The target is a SWIM zinc finger family protein from Bacteroidota, possibly a single domain of it.

Target sequence: MSEEQTTQLAPDSSSLKAGKDLANDRKWLNYQSNARVLWGEVQGSGKDPYRTQIDLQNIAFKCSCPSRKFPCKHGLGLLFLVAKKNGEIPQVEAEPTWVSEWMNKRTEKIETKAKKEEA

Starting binder, a 90-residue minibinder: QQQRFEELKREAEEQLIRIFKILQQMINSLNPSPKDRREFNRMIRFYSYQLQNMYDDIDDEEELKQFRRQLREVARSIIRALIKYRRKKQ

The two are predicted to dock like this:
């Protein structure tokens, strides 16, 4: 996903700016991807880091932050970071449990909804 | 308790649909230029798709509350942008 494509996903200019500011290795505790999902952990204002994940096959965002805005700056920041690195980020096959749980539930719900719409 | 959750979840989807119908009606009533109409329609398609994804991801009452908050904020932001557009066009 390109920087231009990511810019188009920002809900407003302040989210765009905040997302670009988060496109920095030092902001992230970790981040990885595989063919289907991109994820990372980023320190927020609270005690625990926020867990951010993005379905790369059907663009969708999930983040544990309390933001009312969508996509939040953390999701945008992760996409901007990947774009800044030309997609050269750590590739791992194994997903954290919290990533696999979300992705598997998404896959099941998308399939179930498609079947209901056909009926 | 599960029956109540599923009922509230269905009501949230109905609210999502209803709100975006209203937003489209507001855009149409502004009679925007072809360029501005395309931008508004792109915005509507993007947010409706993402909110649908969030709706599909709702598994418990906490996620339902988060969805409703984000739905309200998105609607409020779009309405404010449309009101601002109307004033600027005049």

Every structure and binding outcome here is a prediction from a modelled interface, not a measurement.

The bottom line on F46L/Y47T is poorer predicted binding than the starting design. On the binder's second helix, F46 rests against the target's L9, while Y47 grazes the target's A10, P11 and F70. With both rings replaced, the binder cannot be placed reliably. Lost nonpolar surface may contribute, but the two mutations cannot be judged separately.

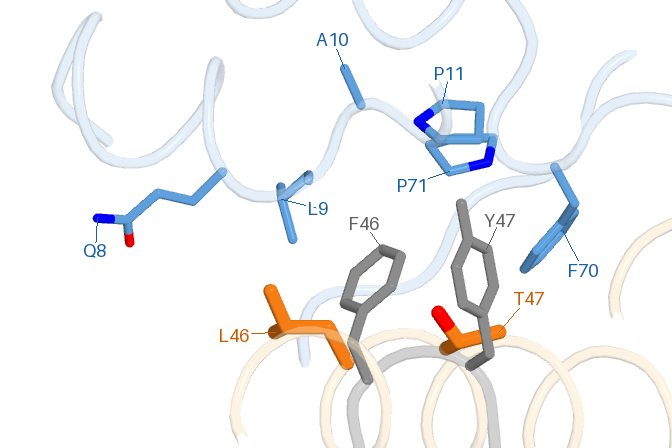
F46L/Y47T near the target's L9, P11 and F70, with old side chains in gray, new ones in orange and target residues in blue. Throughout, dashed lines are the polar contacts of just the one model drawn; the description keeps to bonds found in a majority of the models.

In the model, M43R/R80M appears to boost binding. The new R43, on helix 2, brushes the target's P11, where methionine made no steady contact. Position 80, on helix 3, stays clear of the target, and the binder's E73 gains contact with the target's K69. These small changes do little to explain the gain. Both mutations are carried forward.

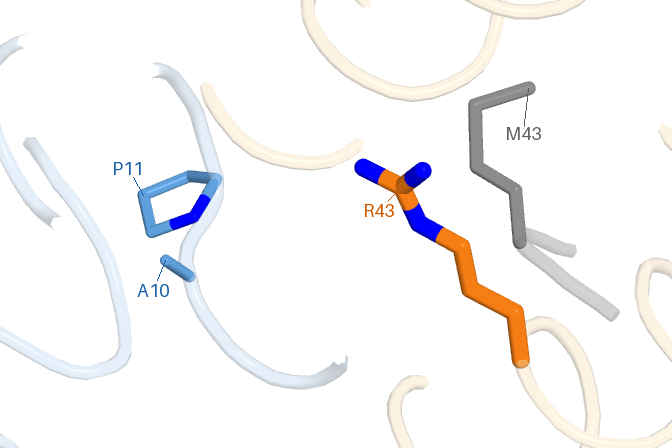
M43R beside the target's A10 and P11.

Y47V/S77Y is classed as strongly affinity-reducing in the prediction. In the best design so far, Y47 hydrogen-bonds to the backbone of the target's L9 and lies against its F70, while S77, on helix 3, bonds to the backbone of the target's P11. Valine cannot make the first bond, tyrosine is probably too long to reproduce the second, and no dependable complex emerges.

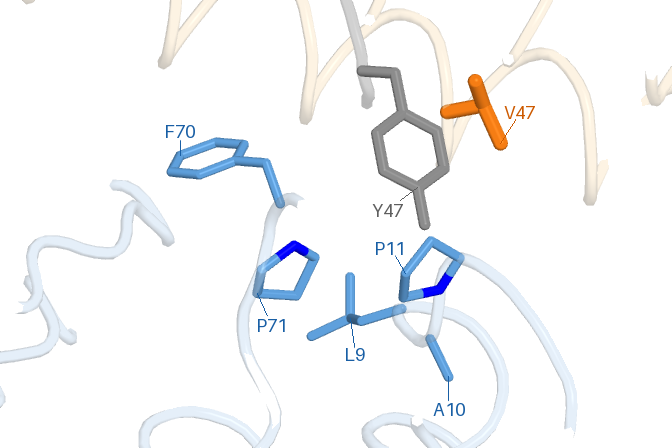
Y47V among the target's L9, P11, F70 and P71.

For R42M/R43I/E73S/S77R, the bottom line is much poorer predicted binding. R42 has no steady partner and R43 only skims the target's P11, but E73 lies along the target's R68 and K69, and S77 supplies the bond to P11. Removing an acid and adding an arginine near that basic loop could be unfavorable, though the model gives no trustworthy arrangement to check.

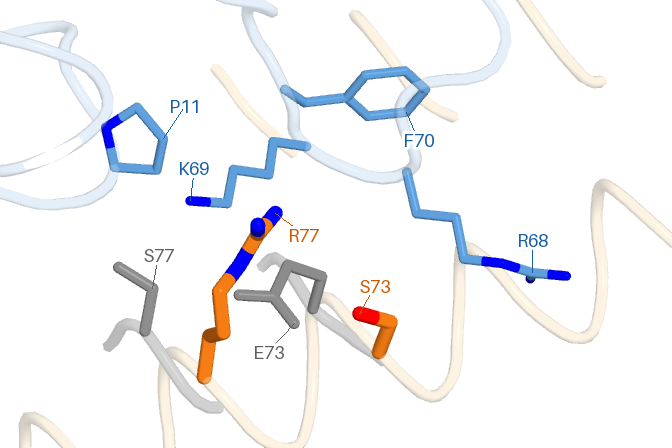
S77R and E73S with the target's P11, R68, K69 and F70.

F46L/S77Y appears to compromise modelled binding severely. By now F46 reaches the target's L9, F61 and P71, a nonpolar cluster well suited to an aromatic ring. The variant shrinks that side chain while giving up the serine bond to the target's P11, and its placement becomes uncertain. Either change could be responsible.

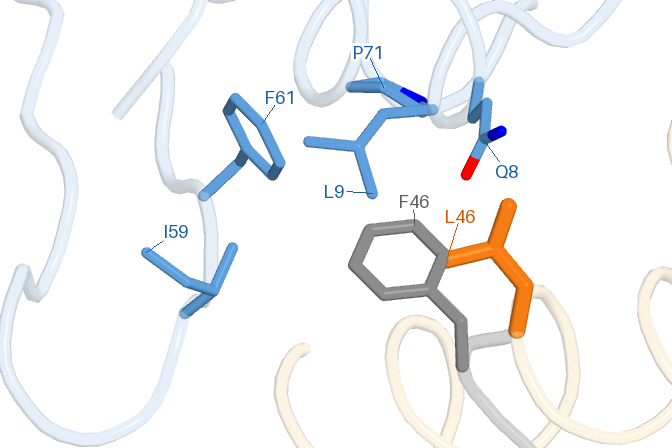
F46L facing the target's L9, F61 and P71.

The prediction classes Y49R/M54K, both on helix 2, as affinity-enhancing. Y49 touched the target's N58 and hydrogen-bonded to its R106, whereas R49 has no steady partner. K54 keeps methionine's contact with the target's F70, presumably through its hydrocarbon stem. The gain may arise elsewhere: the binder's R43 and Q66 now bond to the target backbone at P11 and C65, and its Q70 meets the target's F70, although E73 loses the target's K69. This becomes the best design so far.

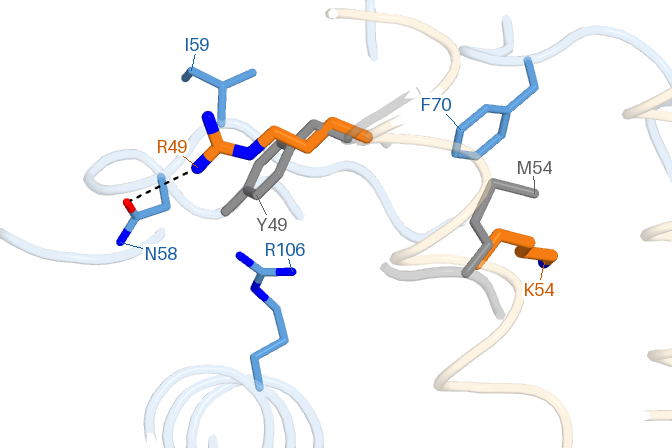
Y49R/M54K with the target's N58, I59, F70 and R106.

The bottom line on Q50R/D57N is far weaker predicted binding, without a credible docked structure. On helix 2, Q50 bonds to the backbone of the target's I59 and touches its F70, while D57 bonds to the target's W102. Arginine may be too large and charged for the first site, and asparagine removes a negative charge beside a helix rich in lysine and arginine.

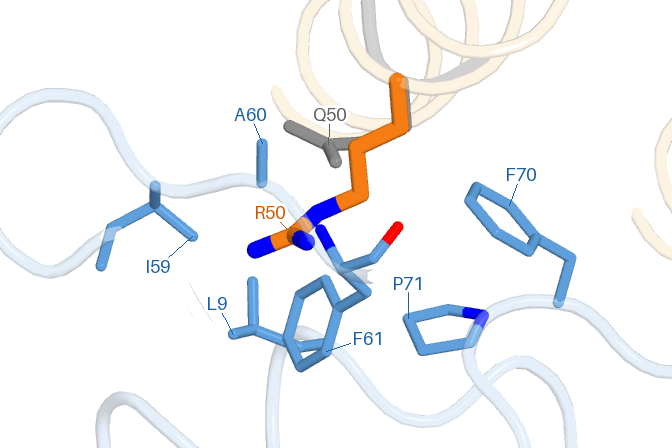
Q50R, laid onto the earlier design's pose, near the target's L9, I59, F61 and F70.

By the computation, Q70W/S77M appears to compromise binding badly. The binder's Q70 bonds to the backbone of the target's S67 and lies against its R68 and F70, and S77 still bonds to its P11. Two small or flexible polar groups on helix 3 give way to larger, greasier ones, which may crowd these loops. The model no longer settles on a binding position.

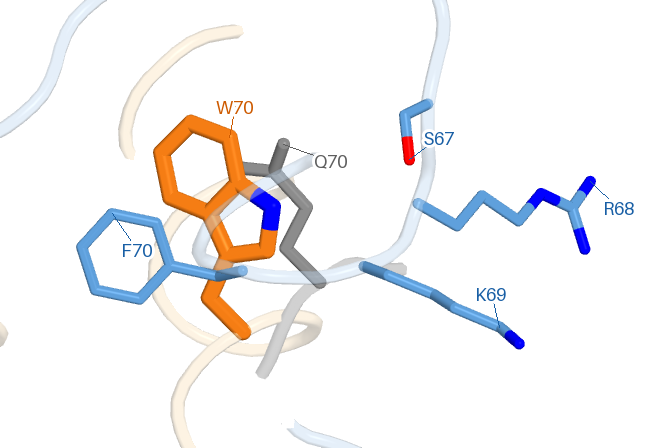
Q70W beside the target's S67, R68, K69 and F70.

F46L/N53S/Q70A/V74A is predicted to be strongly affinity-reducing. All four side chains get smaller: F46 against the target's L9 and P71, N53 bonded to its R106, Q70 along its S67, R68 and F70, and V74 at the edge of its F70. No reliable complex results, perhaps because contact thins on both helices at once.

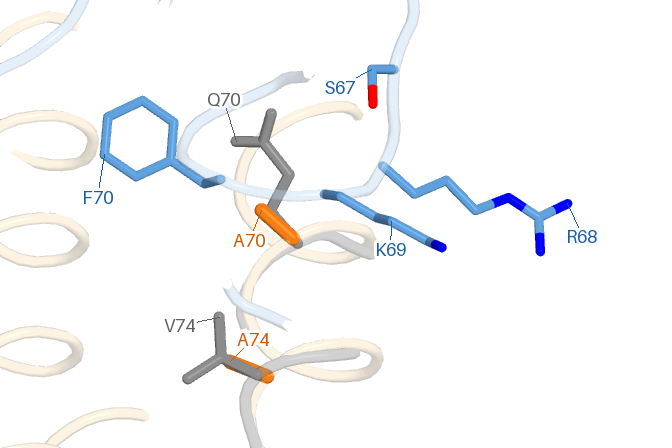
Q70A and V74A opposite the target's S67, R68, K69 and F70.

On F46L/Y47V, the bottom line is improved predicted binding. L46 keeps the target's L9 and exchanges P71 for Q8. V47 gives up tyrosine's bond to the target's L9 backbone and its contact with P71. Nearby, the binder's Q50 shifts from the target's F70 to F61, and N53 gains a bond to the target's I59 backbone, suggesting that helix 2 reseats.

Both mutations are kept, although each has appeared in losing variants. The similar F46L/Y47T was made on the starting design, so the difference could lie in the background as well as in valine versus threonine.

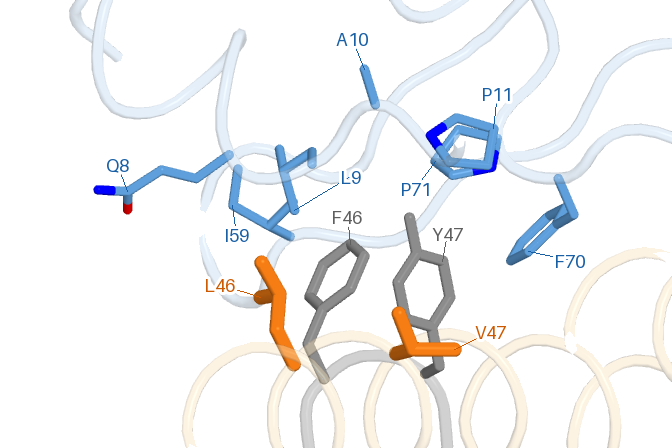
F46L/Y47V with the target's Q8, L9, P11, F70 and P71.

N53Y/E63W appears to compromise predicted binding heavily. N53 fits against the target's strand, bonding to the I59 backbone and touching A60, while E63, on helix 3, forms a salt bridge with the target's K62. Bulky aromatics are unlikely to preserve either polar interaction, and the binder's position is left unresolved.

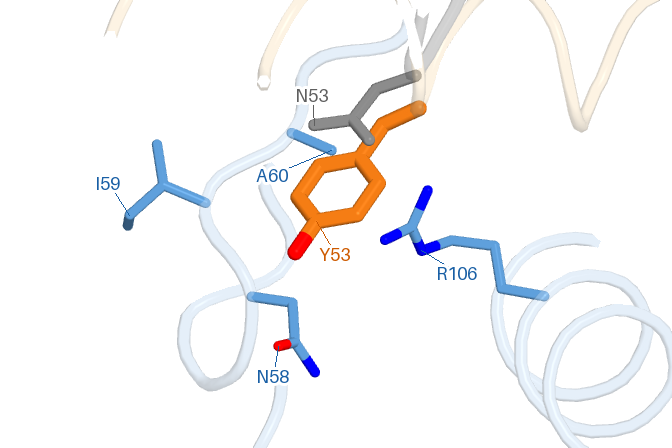
N53Y near the target's N58, I59, A60 and R106.

The model classes L46T/D57Y as strongly affinity-reducing and finds no convincing fit. L46 lies against the target's Q8 and L9, where threonine offers less reach and more polarity. D57 bonds to the target's W102 and forms a salt bridge with its R106, which tyrosine cannot do. Both replacements of D57 accompany large losses, implicating the aspartate without isolating it.

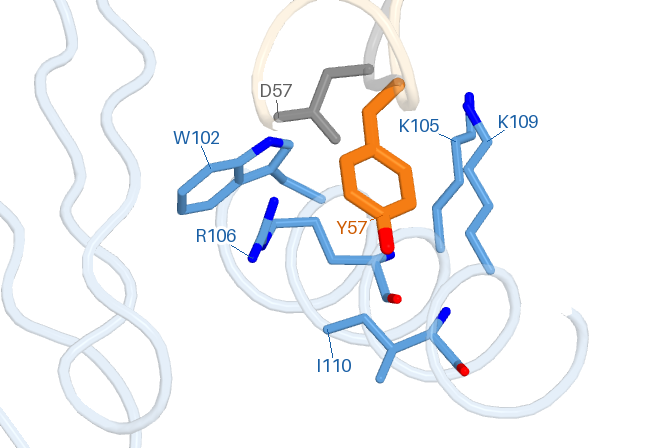
D57Y, laid onto the earlier design's pose, beside the target's W102, K105, R106 and K109.

The bottom line on Q50A is better predicted binding. Glutamine touched the target's L9 and F61 and bonded to its I59 backbone, while alanine sits against its F61 and F70. The binder's R43 also gains contact with the target's Q8 and bonds to the backbone at Q8 and A10. This single mutation suggests that a small nonpolar residue allows a closer fit, worth more than the lost hydrogen bond. It joins the best design so far.

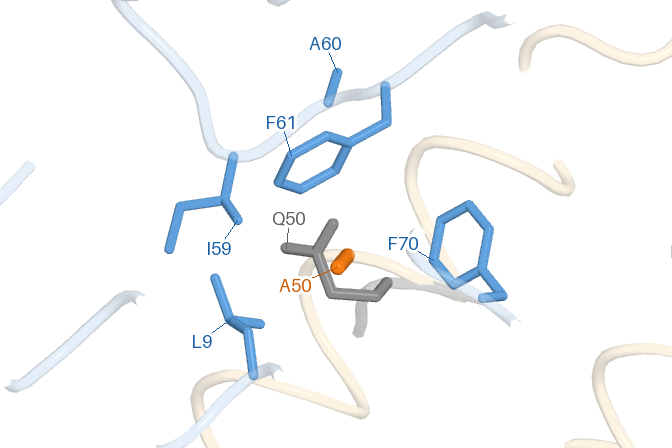
Q50A among the target's L9, I59, F61 and F70.

On its own, S77Y appears to compromise modelled binding. Tyrosine covers the target's P11 and D12 but forfeits serine's bond to the P11 backbone. The binder's R43 also loses its bond there and V74 leaves the target's F70, while Q70 picks up the target's K69. In this setting the added surface apparently fails to repay those losses, and serine stays.

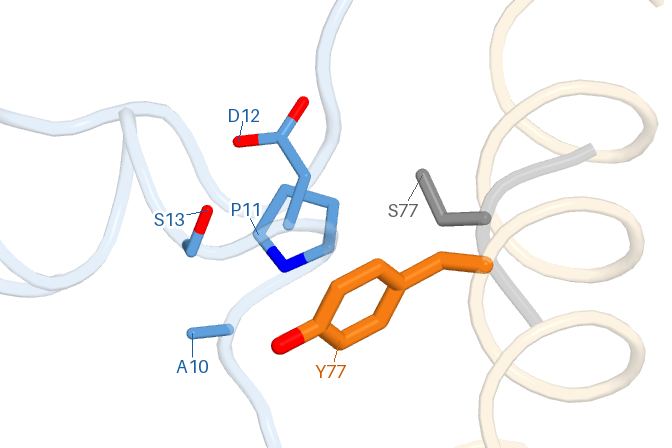
S77Y beside the target's A10, P11, D12 and S13.

E11A/D56L/Q70A/S77Y is classed as affinity-enhancing in the prediction. Position 11, on helix 1, stays away from the target. L56, on helix 2, trades aspartate's salt bridge with the target's K113 for nonpolar contact with its K109 and I110, keeping a backbone bond to K109. A70 loses the bond to the target's S67 and only brushes its R68 and F70. Y77 now spreads across the target's A10 through S13.

The binder's R49 and N53 also gain contacts with the target's Q57, N58 and R106, while R42 and R43 lose some around its Q8 and A10. Since S77Y alone was unfavorable, its companions either outweigh its cost or help it fit, perhaps with the smaller A70 letting helix 3 shift. All four are carried forward.

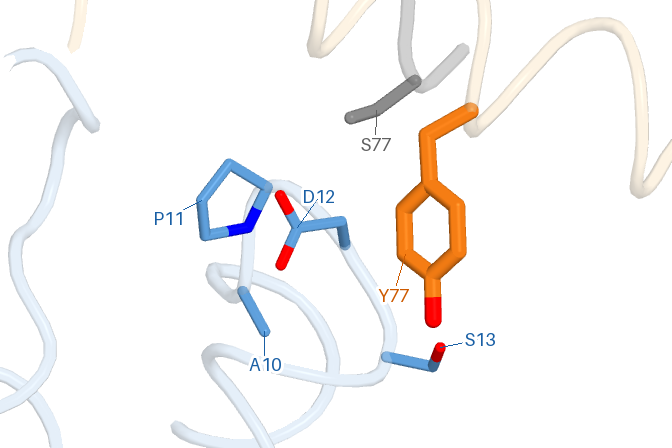
S77Y along the target's loop from A10 to S13.

For L46A/L51K/K54V/L56W, the bottom line is much weaker predicted binding, with no dependable placement. L46 contacts the target's Q5, L9 and I59, L51 and K54 both meet its F70, and L56 lies against its K109 and I110. Shortening two of these helix 2 residues, charging one and enlarging another plausibly disrupts several nonpolar contacts together.

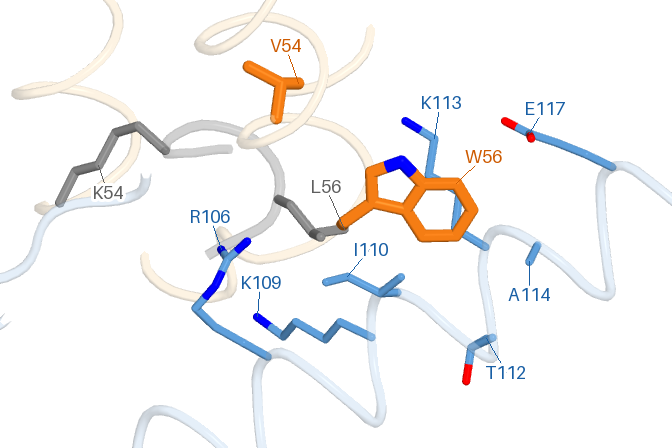
L56W and K54V, laid onto the earlier design's pose, near the target's R106, K109, I110 and K113.

F5L/R42Q appears to be neutral for predicted binding. Position 5, on helix 1, makes no steady contact in either form. Q42 replaces arginine's salt bridge to the target's E4 with a hydrogen bond and contact at its Q8. Small gains and losses elsewhere seem to balance, and the variant is not adopted.

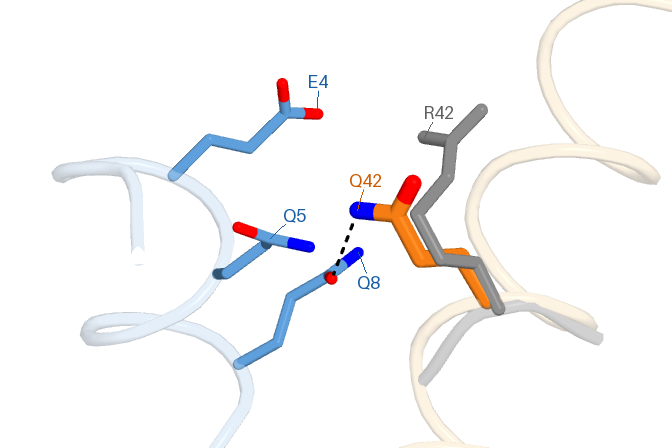
R42Q with the target's E4, Q5 and Q8.

The best design overall carries E11A/M43R/F46L/Y47V/Y49R/Q50A/M54K/D56L/Q70A/S77Y/R80M. It is predicted to bind far better than the start, with a confidently modelled interface.

Final binder: QQQRFEELKRAAEEQLIRIFKILQQMINSLNPSPKDRREFNRRIRLVSRALQNKYLDIDDEEELKQFRRALREVARYIIMALIKYRRKKQ

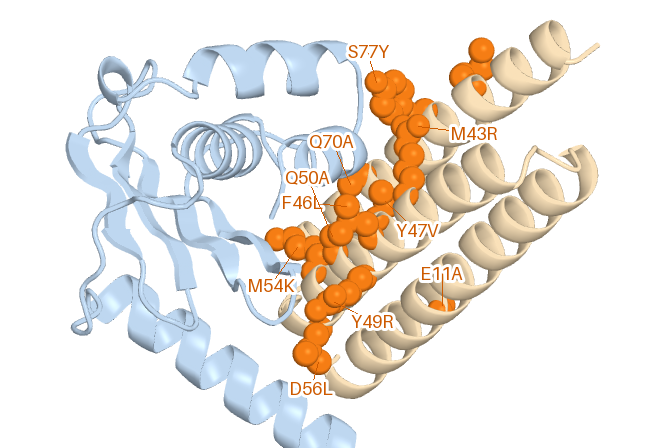
The final complex, with the target in pale blue, the binder in pale orange and side chains that differ from the start as orange spheres.

Against this target, the predictions favor a second helix that combines compact nonpolar residues with well-placed polar ones. Binder position 46 suits a substantial hydrophobe such as leucine, against the target's L9 and I59. Position 50 does better with alanine than glutamine, the only gain traced to a single mutation. L51 and the stem of K54 cover the target's F70, while R49 and N53 hydrogen-bond to the target backbone at Q57 and N58.

The target's basic helix is met by acids and a hydrophobe. The binder's D57 engages its W102 and R106, D59 pairs with its K105 and K109, and L56 rests against its K109 and I110. On helix 3, V74 and Y77 cover the target's loop around P11, but tyrosine is favored only in combination with other mutations, so it should be judged together with A70 and L56. Binder position 42 appears to accept either arginine or glutamine.

The predictions argue against replacing N53 or D57, shrinking position 46 below leucine, putting charge at 50 or 51, and placing tryptophan at 56, 63 or 70. Each warning comes from variants with several mutations, so it may not hold in another background.